Student: The target is an SCP domain-containing protein from Debaryomycetaceae: MKLSFSAALALASVVTAKTVYVTEYHITTVNGAVGTTQVGLQTEGEQTPTTQQTPTTLVTKTSSTSSKPATTSTDEPAASSSSSSDDPIYADIAKSSGLDATFAKNILDAHNEKRALHSAGKLSWDKDVYEYAQAYADKYDCSGQLTHSGGEYGENLAVGYSDGVSALDAWYAEGDNFDYNSGSTYDHFTQVVWKDTTKLGCAIKDCSAKNWGHYIICSYDPSGNMVGETKANVLPPQ

The starting binder is a nanobody: EVQLVESGGGLVQAGGSLRLSCVASGITSGLNYMAWYRQPPGNERDWVATIQHDRIKYADSVKGRFTVSRDNAKNTLYLQMNSLEPEDTATYYCWDYWRDIWGQGTLVTVSS

A model of the two together, with the target as the first chain:
Amino acid sequence: MKLSFSAALALASVVTAKTVYVTEYHITTVNGAVGTTQVGLQTEGEQTPTTQQTPTTLVTKTSSTSSKPATTSTDEPAASSSSSSDDPIYADIAKSSGLDATFAKNILDAHNEKRALHSAGKLSWDKDVYEYAQAYADKYDCSGQLTHSGGEYGENLAVGYSDGVSALDAWYAEGDNFDYNSGSTYDHFTQVVWKDTTKLGCAIKDCSAKNWGHYIICSYDPSGNMVGETKANVLPPQ
Amino acid sequence: EVQLVESGGGLVQAGGSLRLSCVASGITSGLNYMAWYRQPPGNERDWVATIQHDRIKYADSVKGRFTVSRDNAKNTLYLQMNSLEPEDTATYYCWDYWRDIWGQGTLVTVSS
């Protein structure tokens, strides 16, 4: 009736005071918290992570709904639009050993569709940036945990997606409430549309045998998400 | 496990200087993308400076007075603070972008 309530409230407030997030997808999408992706987490501009307490574990939460039937005999997506483009932005795709060219074209085009909305120039596929991304993807263990490579390229990671475009769409959707006037956050969205970035290389790894769908890594050169330059590089959509 | 530990804070007179250090332990790949933030008493955390590979950027309020440097052989990030003003009083934090980890902070008090 009295003292106990005070103590309970304090405990409740500790539990609720942590960054709370809601996963909308069932695998590993996290908004702002660590969850599984370290990219985009630190964005929050001038937010104060307290001593980063939250070892979030939403990563392991689902897997059941969409991964259940061991039997899906389905094709790849309808790779379709203007296949054989002469645009120089595609030239390195053919030079990228081990690359599924349809995956590369689709995820590059998806980036460039979003970038066009934000007055950013097109990315070009780059063989060296791809080789970096592919080498890192080759080491991924399909555990559902995501760790950045820590290298010199910008980097977006995802796991649990059906293809590259679905990962790109999830990264871009993080910008739905982006404050262009302050420019104080940086996440997957801000790297996707980062104006000064010019080169892209992505890799995909099939993790469905461990119920983690596909792992996608994209590397970006020059690296975006430089704190202090977001307002100049993340322009409002037109 | 990677940890960041800041040190070098303390009490200093206006116009003085301090050098903060941020030592990273458990790191094998170097400090490629790091930042300094500060939290004045009773206020929100403010960005101070960023080092991303070989690019460095400062907040306008500290430009020309503060200098970031890095020694990857020692896994240490530095913040040299000169011409300190009472408004620089804050807890200073280092932050590793790629690992999304923060240090515990070091308090700097600038007296007038």

How does it sit on the target?

Tutor: Every structure and binding outcome here comes from computational prediction, not measurement. Numbering runs sequentially along each chain, without an antibody scheme.

The nanobody covers two stretches of the target, both largely loop. Binder residues N32, H53 and W98 meet the stretch from H148 to E155. Binder residues Y33, W47, T50, Q52, R55, K57 and Y97 meet the loop from S223 to E229. Many of the hydrogen bonds go to the target's backbone.

Student: What does the first trial, T50E/W95L, do?

Tutor: Predicted binding is greatly reduced. T50 in CDR2 rests against target M226, while W95 in CDR3 only grazes target V227. The variant has no reliable pose, so its contacts are unknown. A charge beside methionine may be unfavorable, but the smaller side chain at 95 could also contribute. The starting design remains the template, the best design so far.

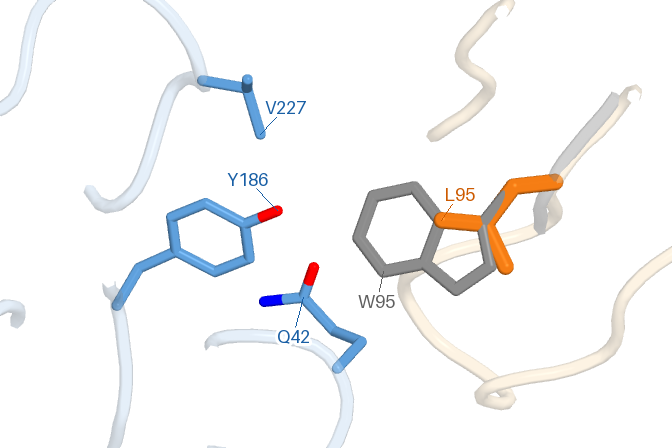
W95L overlaid on the template's pose near target Q42, Y186 and V227, with the old side chain gray, the new one orange and target residues blue. The close-ups each come from a single predicted structure, whose polar contacts are dashed; a bond that most other predictions lack is treated as absent in the text.

Student: What about R55I?

Tutor: It reduces predicted binding. R55 in CDR2 hydrogen-bonds to the backbone of target S223 and lies against M226. The variant cannot be placed with confidence, but isoleucine is shorter and its side chain cannot donate a hydrogen bond, which may explain the loss.

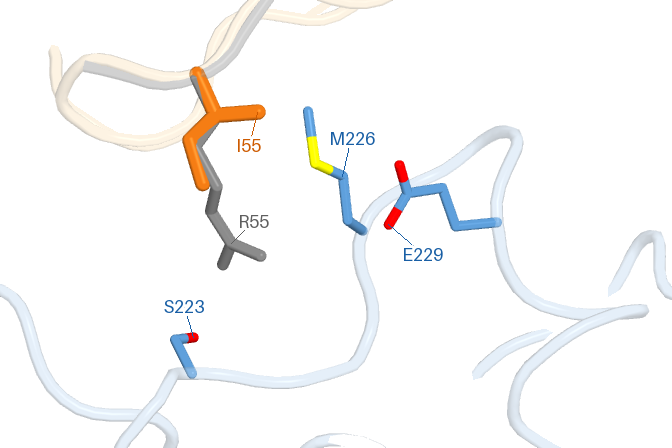
R55I on the template's pose, with target S223, M226 and E229.

Student: And Y97H?

Tutor: Predicted binding is sharply reduced. Y97 in CDR3 forms a hydrogen bond with target N225. Histidine is also aromatic and polar, but may be too short to reach the same partner. That is an inference, since no dependable pose emerges.

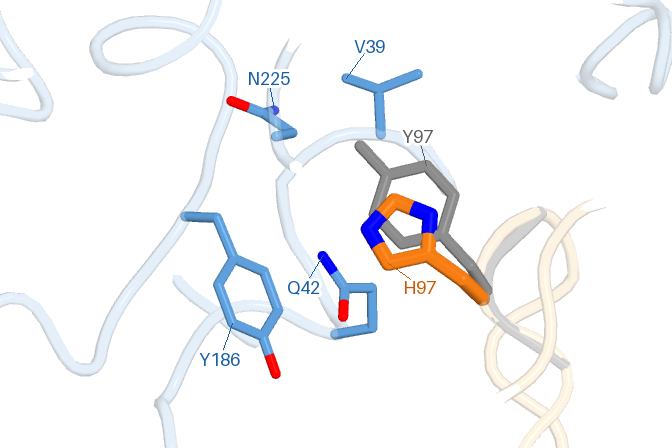
Y97H on the template's pose, with target V39, Q42, Y186 and N225.

Student: How does T50Y fare?

Tutor: It greatly reduces predicted binding. The small threonine shares target M226 with binder Q52 and R55. A tyrosine ring may crowd that cluster, though where the variant sits is uncertain.

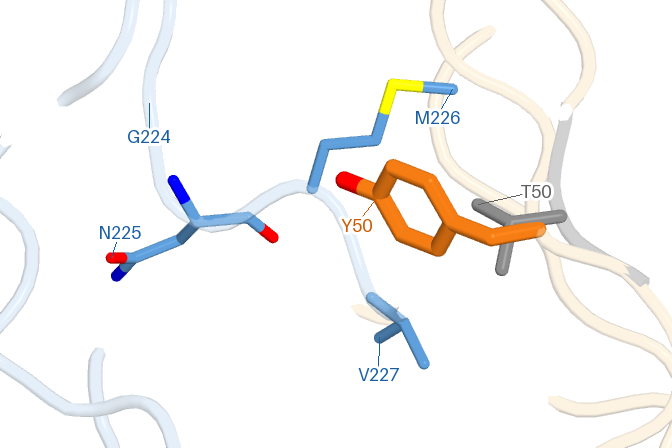
T50Y on the template's pose, with target G224, N225, M226 and V227.

Student: What happens with Y33M/W95R?

Tutor: Predicted binding is reduced. Y33 in CDR1 leans on target N225 and hydrogen-bonds to the backbone of N225 and V227. Methionine lacks its hydroxyl, and arginine brings a charge where W95 brushes the nonpolar target V227. With two mutations and no settled pose, the cause stays open.

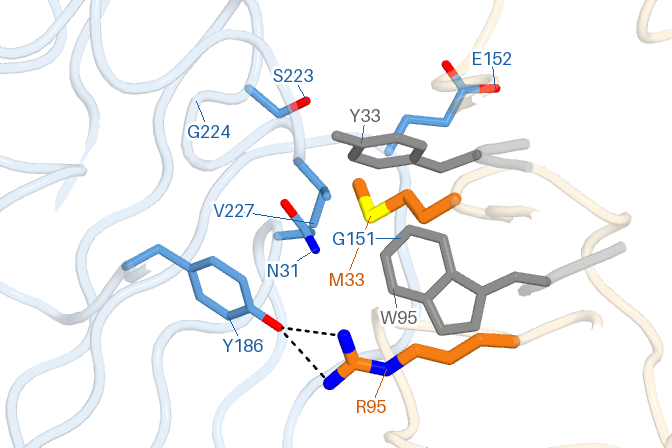
Y33M/W95R, with target residues including E152, Y186, S223 and V227.

Student: And W95H/Y97E?

Tutor: This pair strongly reduces predicted binding. Two large CDR3 aromatics become smaller and more polar, putting at risk the light touch on target V227 and the hydrogen bond to N225. The new contacts cannot be read reliably, although the result agrees with Y97H in suggesting that the tyrosine matters.

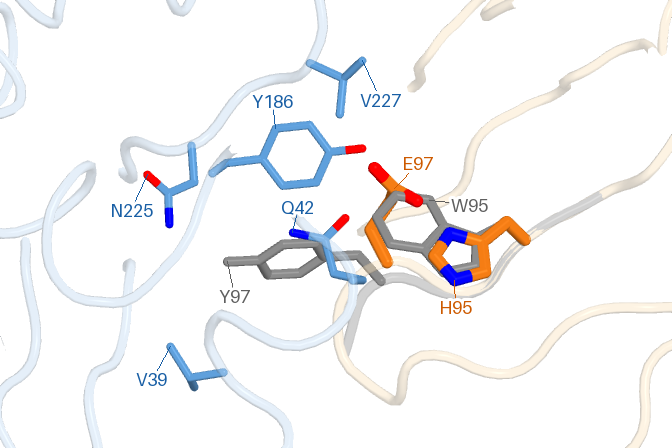
W95H/Y97E on the template's pose, with target Y186, N225 and V227.

Student: What does T50L give?

Tutor: Greatly reduced predicted binding, with no trustworthy pose. Leucine might seem a natural partner for target M226, but it is bulkier than threonine and has no hydroxyl. Glutamate and tyrosine are larger too, so limited room would fit all the substitutions at this position.

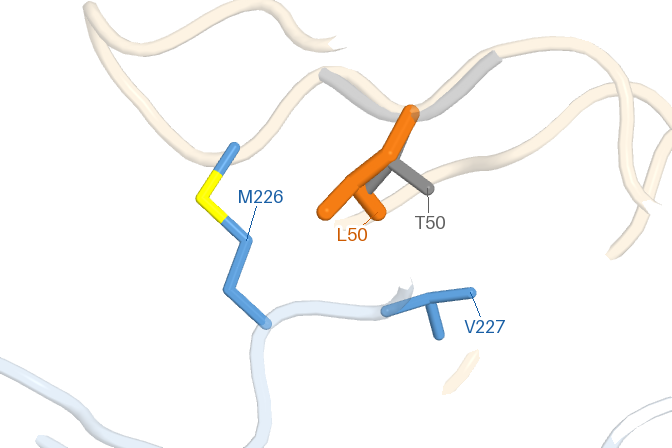
T50L on the template's pose, with target M226 and V227.

Student: How about Q52F/W98Y?

Tutor: Predicted binding is reduced by a wide margin. Q52 in CDR2 hydrogen-bonds to target S223 and the backbone of G224, and touches M226. W98 in CDR3 spreads over target H148, G150, G154 and E155. Phenylalanine cannot make glutamine's side-chain bonds, and tyrosine offers less flat surface to the glycines. Either could matter, and the variant's placement is unresolved.

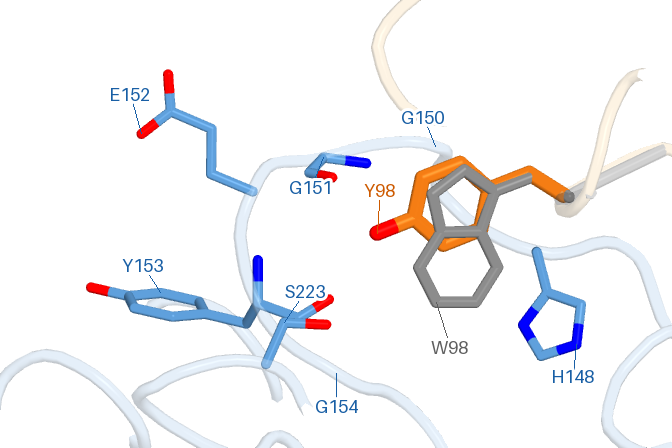
W98Y on the template's pose, with target residues including H148, G150 and G154.

Student: What comes of R55W/Y97W?

Tutor: Predicted binding is again greatly reduced. R55 bonds to the backbone of target S223, and Y97 to target N225. Tryptophan can donate a hydrogen bond, but from a bulky, rigid ring that probably suits neither geometry. There is no firm pose to check this against or to separate the two effects.

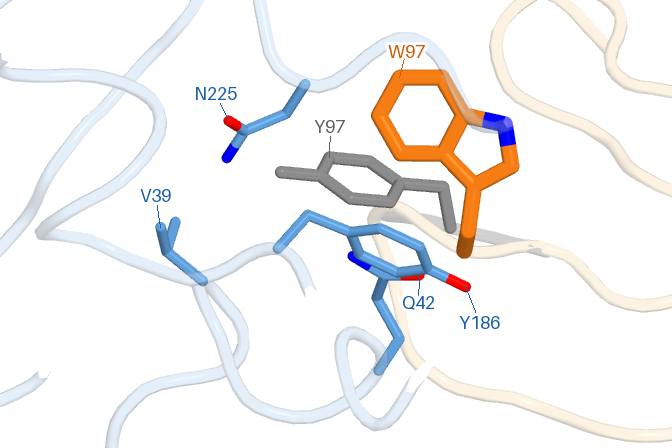
Y97W on the template's pose, with target V39, Q42, Y186 and N225.

Student: And Y33F/D100S?

Tutor: That reduces predicted binding. Phenylalanine keeps the ring of Y33 but drops the hydroxyl that presumably bonds to the backbone of target N225 and V227. D100 in CDR3 only skims target V34. The hydroxyl is a tempting explanation, but the pose is uncertain and D100S may share the blame.

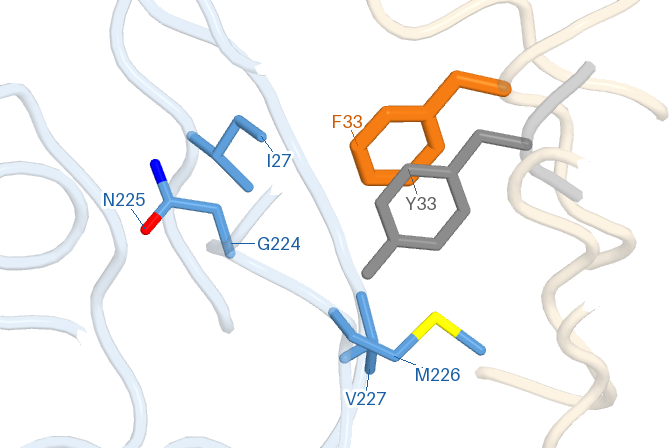
Y33F, with target I27, G224, N225, M226 and V227.

Student: What does N32K/H53N do?

Tutor: Predicted binding is improved. In CDR1, N32 hydrogen-bonds to the backbone of target G150, whereas K32 lies along G151 and E152. In CDR2, N53 does what histidine does, resting on target E152 and bonding to its backbone.

Elsewhere, binder T50 gains a hydrogen bond to the backbone of target V227, binder W95 settles against that valine, and binder W98 bonds to the backbone of target G151. A long, positive lysine may suit the acidic E152, though no salt bridge appears and neither mutation can take sole credit. Both carry forward in the new template.

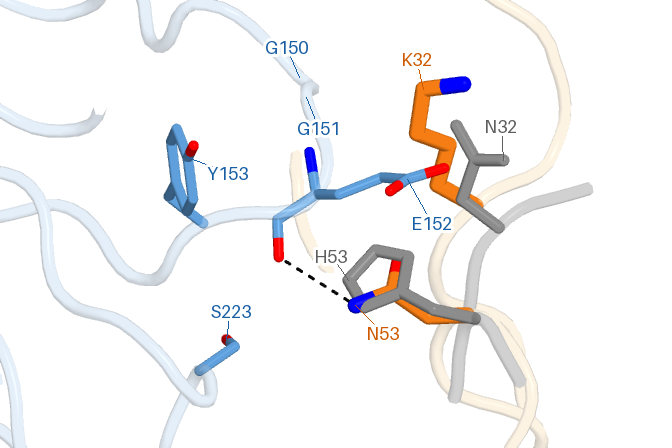
N32K/H53N, with target G150, G151, E152, Y153 and S223.

Student: How does D100T fare on that template?

Tutor: It sharply reduces predicted binding. D100 makes only glancing contact with target H26, and the variant has no reliable placement. The contacts do not explain so large an effect.

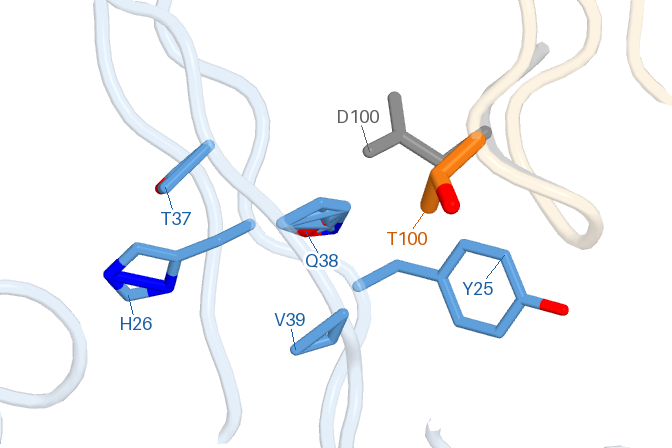
D100T on the template's pose, with target Y25, H26, T37, Q38 and V39.

Student: What about Y33K?

Tutor: It improves predicted binding. The pose shifts, and position 33 changes partners. In place of tyrosine's contacts with target N225 and V227, lysine lies against E152 and hydrogen-bonds to S223 and the backbone of Y153.

Binder Q52 trades its bond to target S223 for one to that residue's backbone. Binder W98 gains a backbone bond to target G150 and packing against G151, while binder R55 loses a salt bridge it has in the template with target E229. Lysine may help by linking the two target stretches through its amino group, something methionine and phenylalanine cannot offer. Y33K joins N32K/H53N in the template.

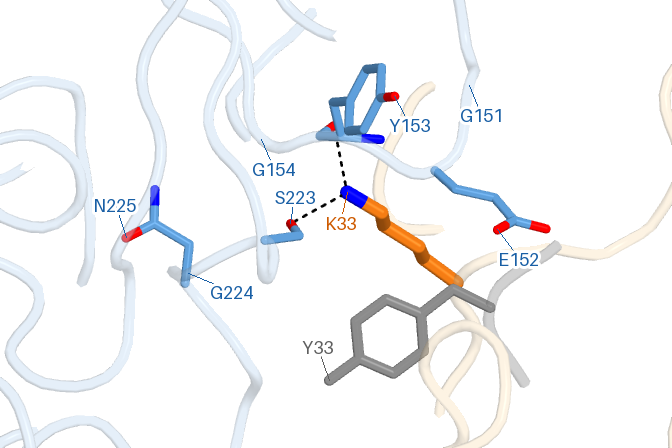
Y33K, with target residues including E152, Y153, S223 and N225.

Student: What is the result of R55Y/D100I?

Tutor: Predicted binding is greatly reduced, and no clear pose forms. Tyrosine may fail to reproduce the way R55 lies along target M226 to reach the backbone of S223. D100 has no persistent target contact in this template, but after D100T its replacement cannot be assumed harmless.

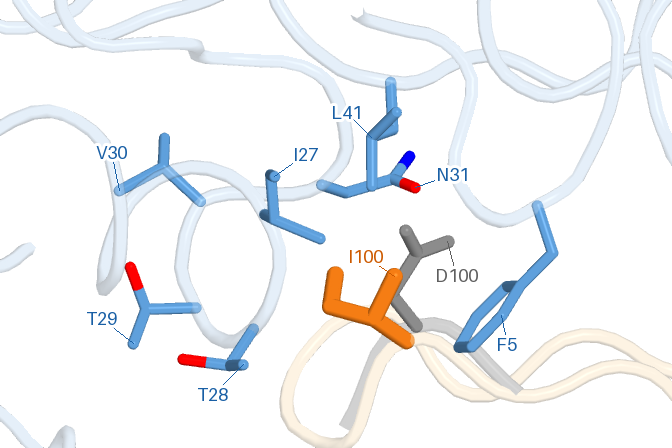
D100I on the template's pose, with target residues including I27, T28, T29 and V30.

Student: And Y97R/D100T?

Tutor: These mutations strongly reduce predicted binding. Y97 now rests against target Y186 and N225 and still bonds to N225, while D100 has no lasting partner. Flexible, charged arginine may replace that ring poorly. However, the new contacts are unknown, and D100T alone is very costly on the previous template.

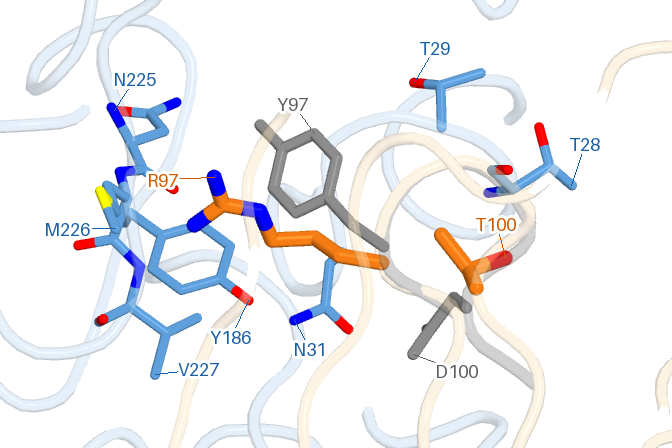
Y97R/D100T on the template's pose, with target residues including Y186 and N225.

Student: What happens with K32L/D100G?

Tutor: Predicted binding is essentially unchanged. The pose shifts, yet L32 lies against target G151 and E152 as lysine does, and G100, like aspartate, has no consistent contact. Packing may therefore matter more than charge at 32, and aspartate may not be essential at 100, although opposing effects could cancel. The template stays as it is.

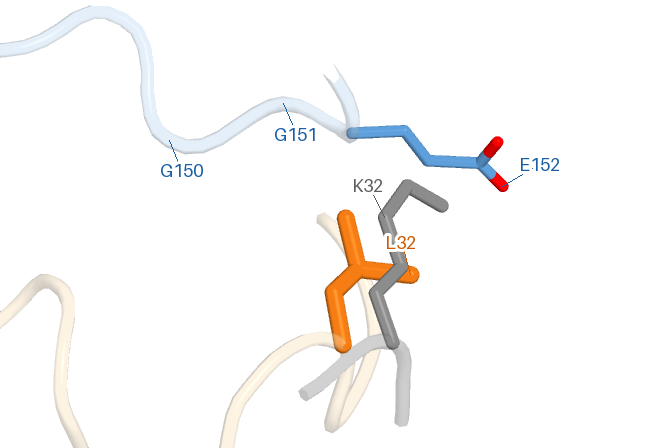
K32L, with target G150, G151 and E152.

Student: Which design is best overall?

Tutor: The one carrying N32K/Y33K/H53N. Its predicted binding is greatly improved over the start, and its interface is modelled with moderate confidence. Its sequence is: EVQLVESGGGLVQAGGSLRLSCVASGITSGLKKMAWYRQPPGNERDWVATIQNDRIKYADSVKGRFTVSRDNAKNTLYLQMNSLEPEDTATYYCWDYWRDIWGQGTLVTVSS

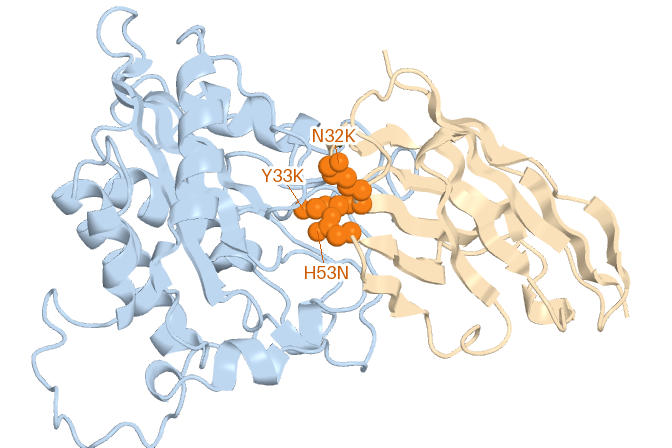
The whole final complex, with the target pale blue, the binder pale orange and the side chains changed by N32K/Y33K/H53N as orange spheres.

Student: So what does this target want from a binder?

Tutor: The predictions favor side chains that lie along its loops and hydrogen-bond to their backbone. Around target E152, that means lysine at binder position 33, with asparagine at 53 and a side chain that can pack at 32, lysine or perhaps leucine. Around target M226, they favor a small threonine at 50, glutamine at 52 and a long arginine at 55.

Large aromatics complete the modelled interface. Binder W47 and W95 meet target V227, Y97 meets target Y186 and N225, and W98 covers the glycine-rich stretch. At the edges, binder R45 touches target P49, and binder K57 forms a salt bridge with target E229. Support for Q52, W95 and W98 comes from contacts and paired mutations, and for R45, W47 and K57 from contacts alone.

The predictions argue against enlarging T50, putting hydrophobic or aromatic residues at 55, or replacing Y97. They also disfavor threonine at 100, a reminder that a position with little target contact is not necessarily free to change.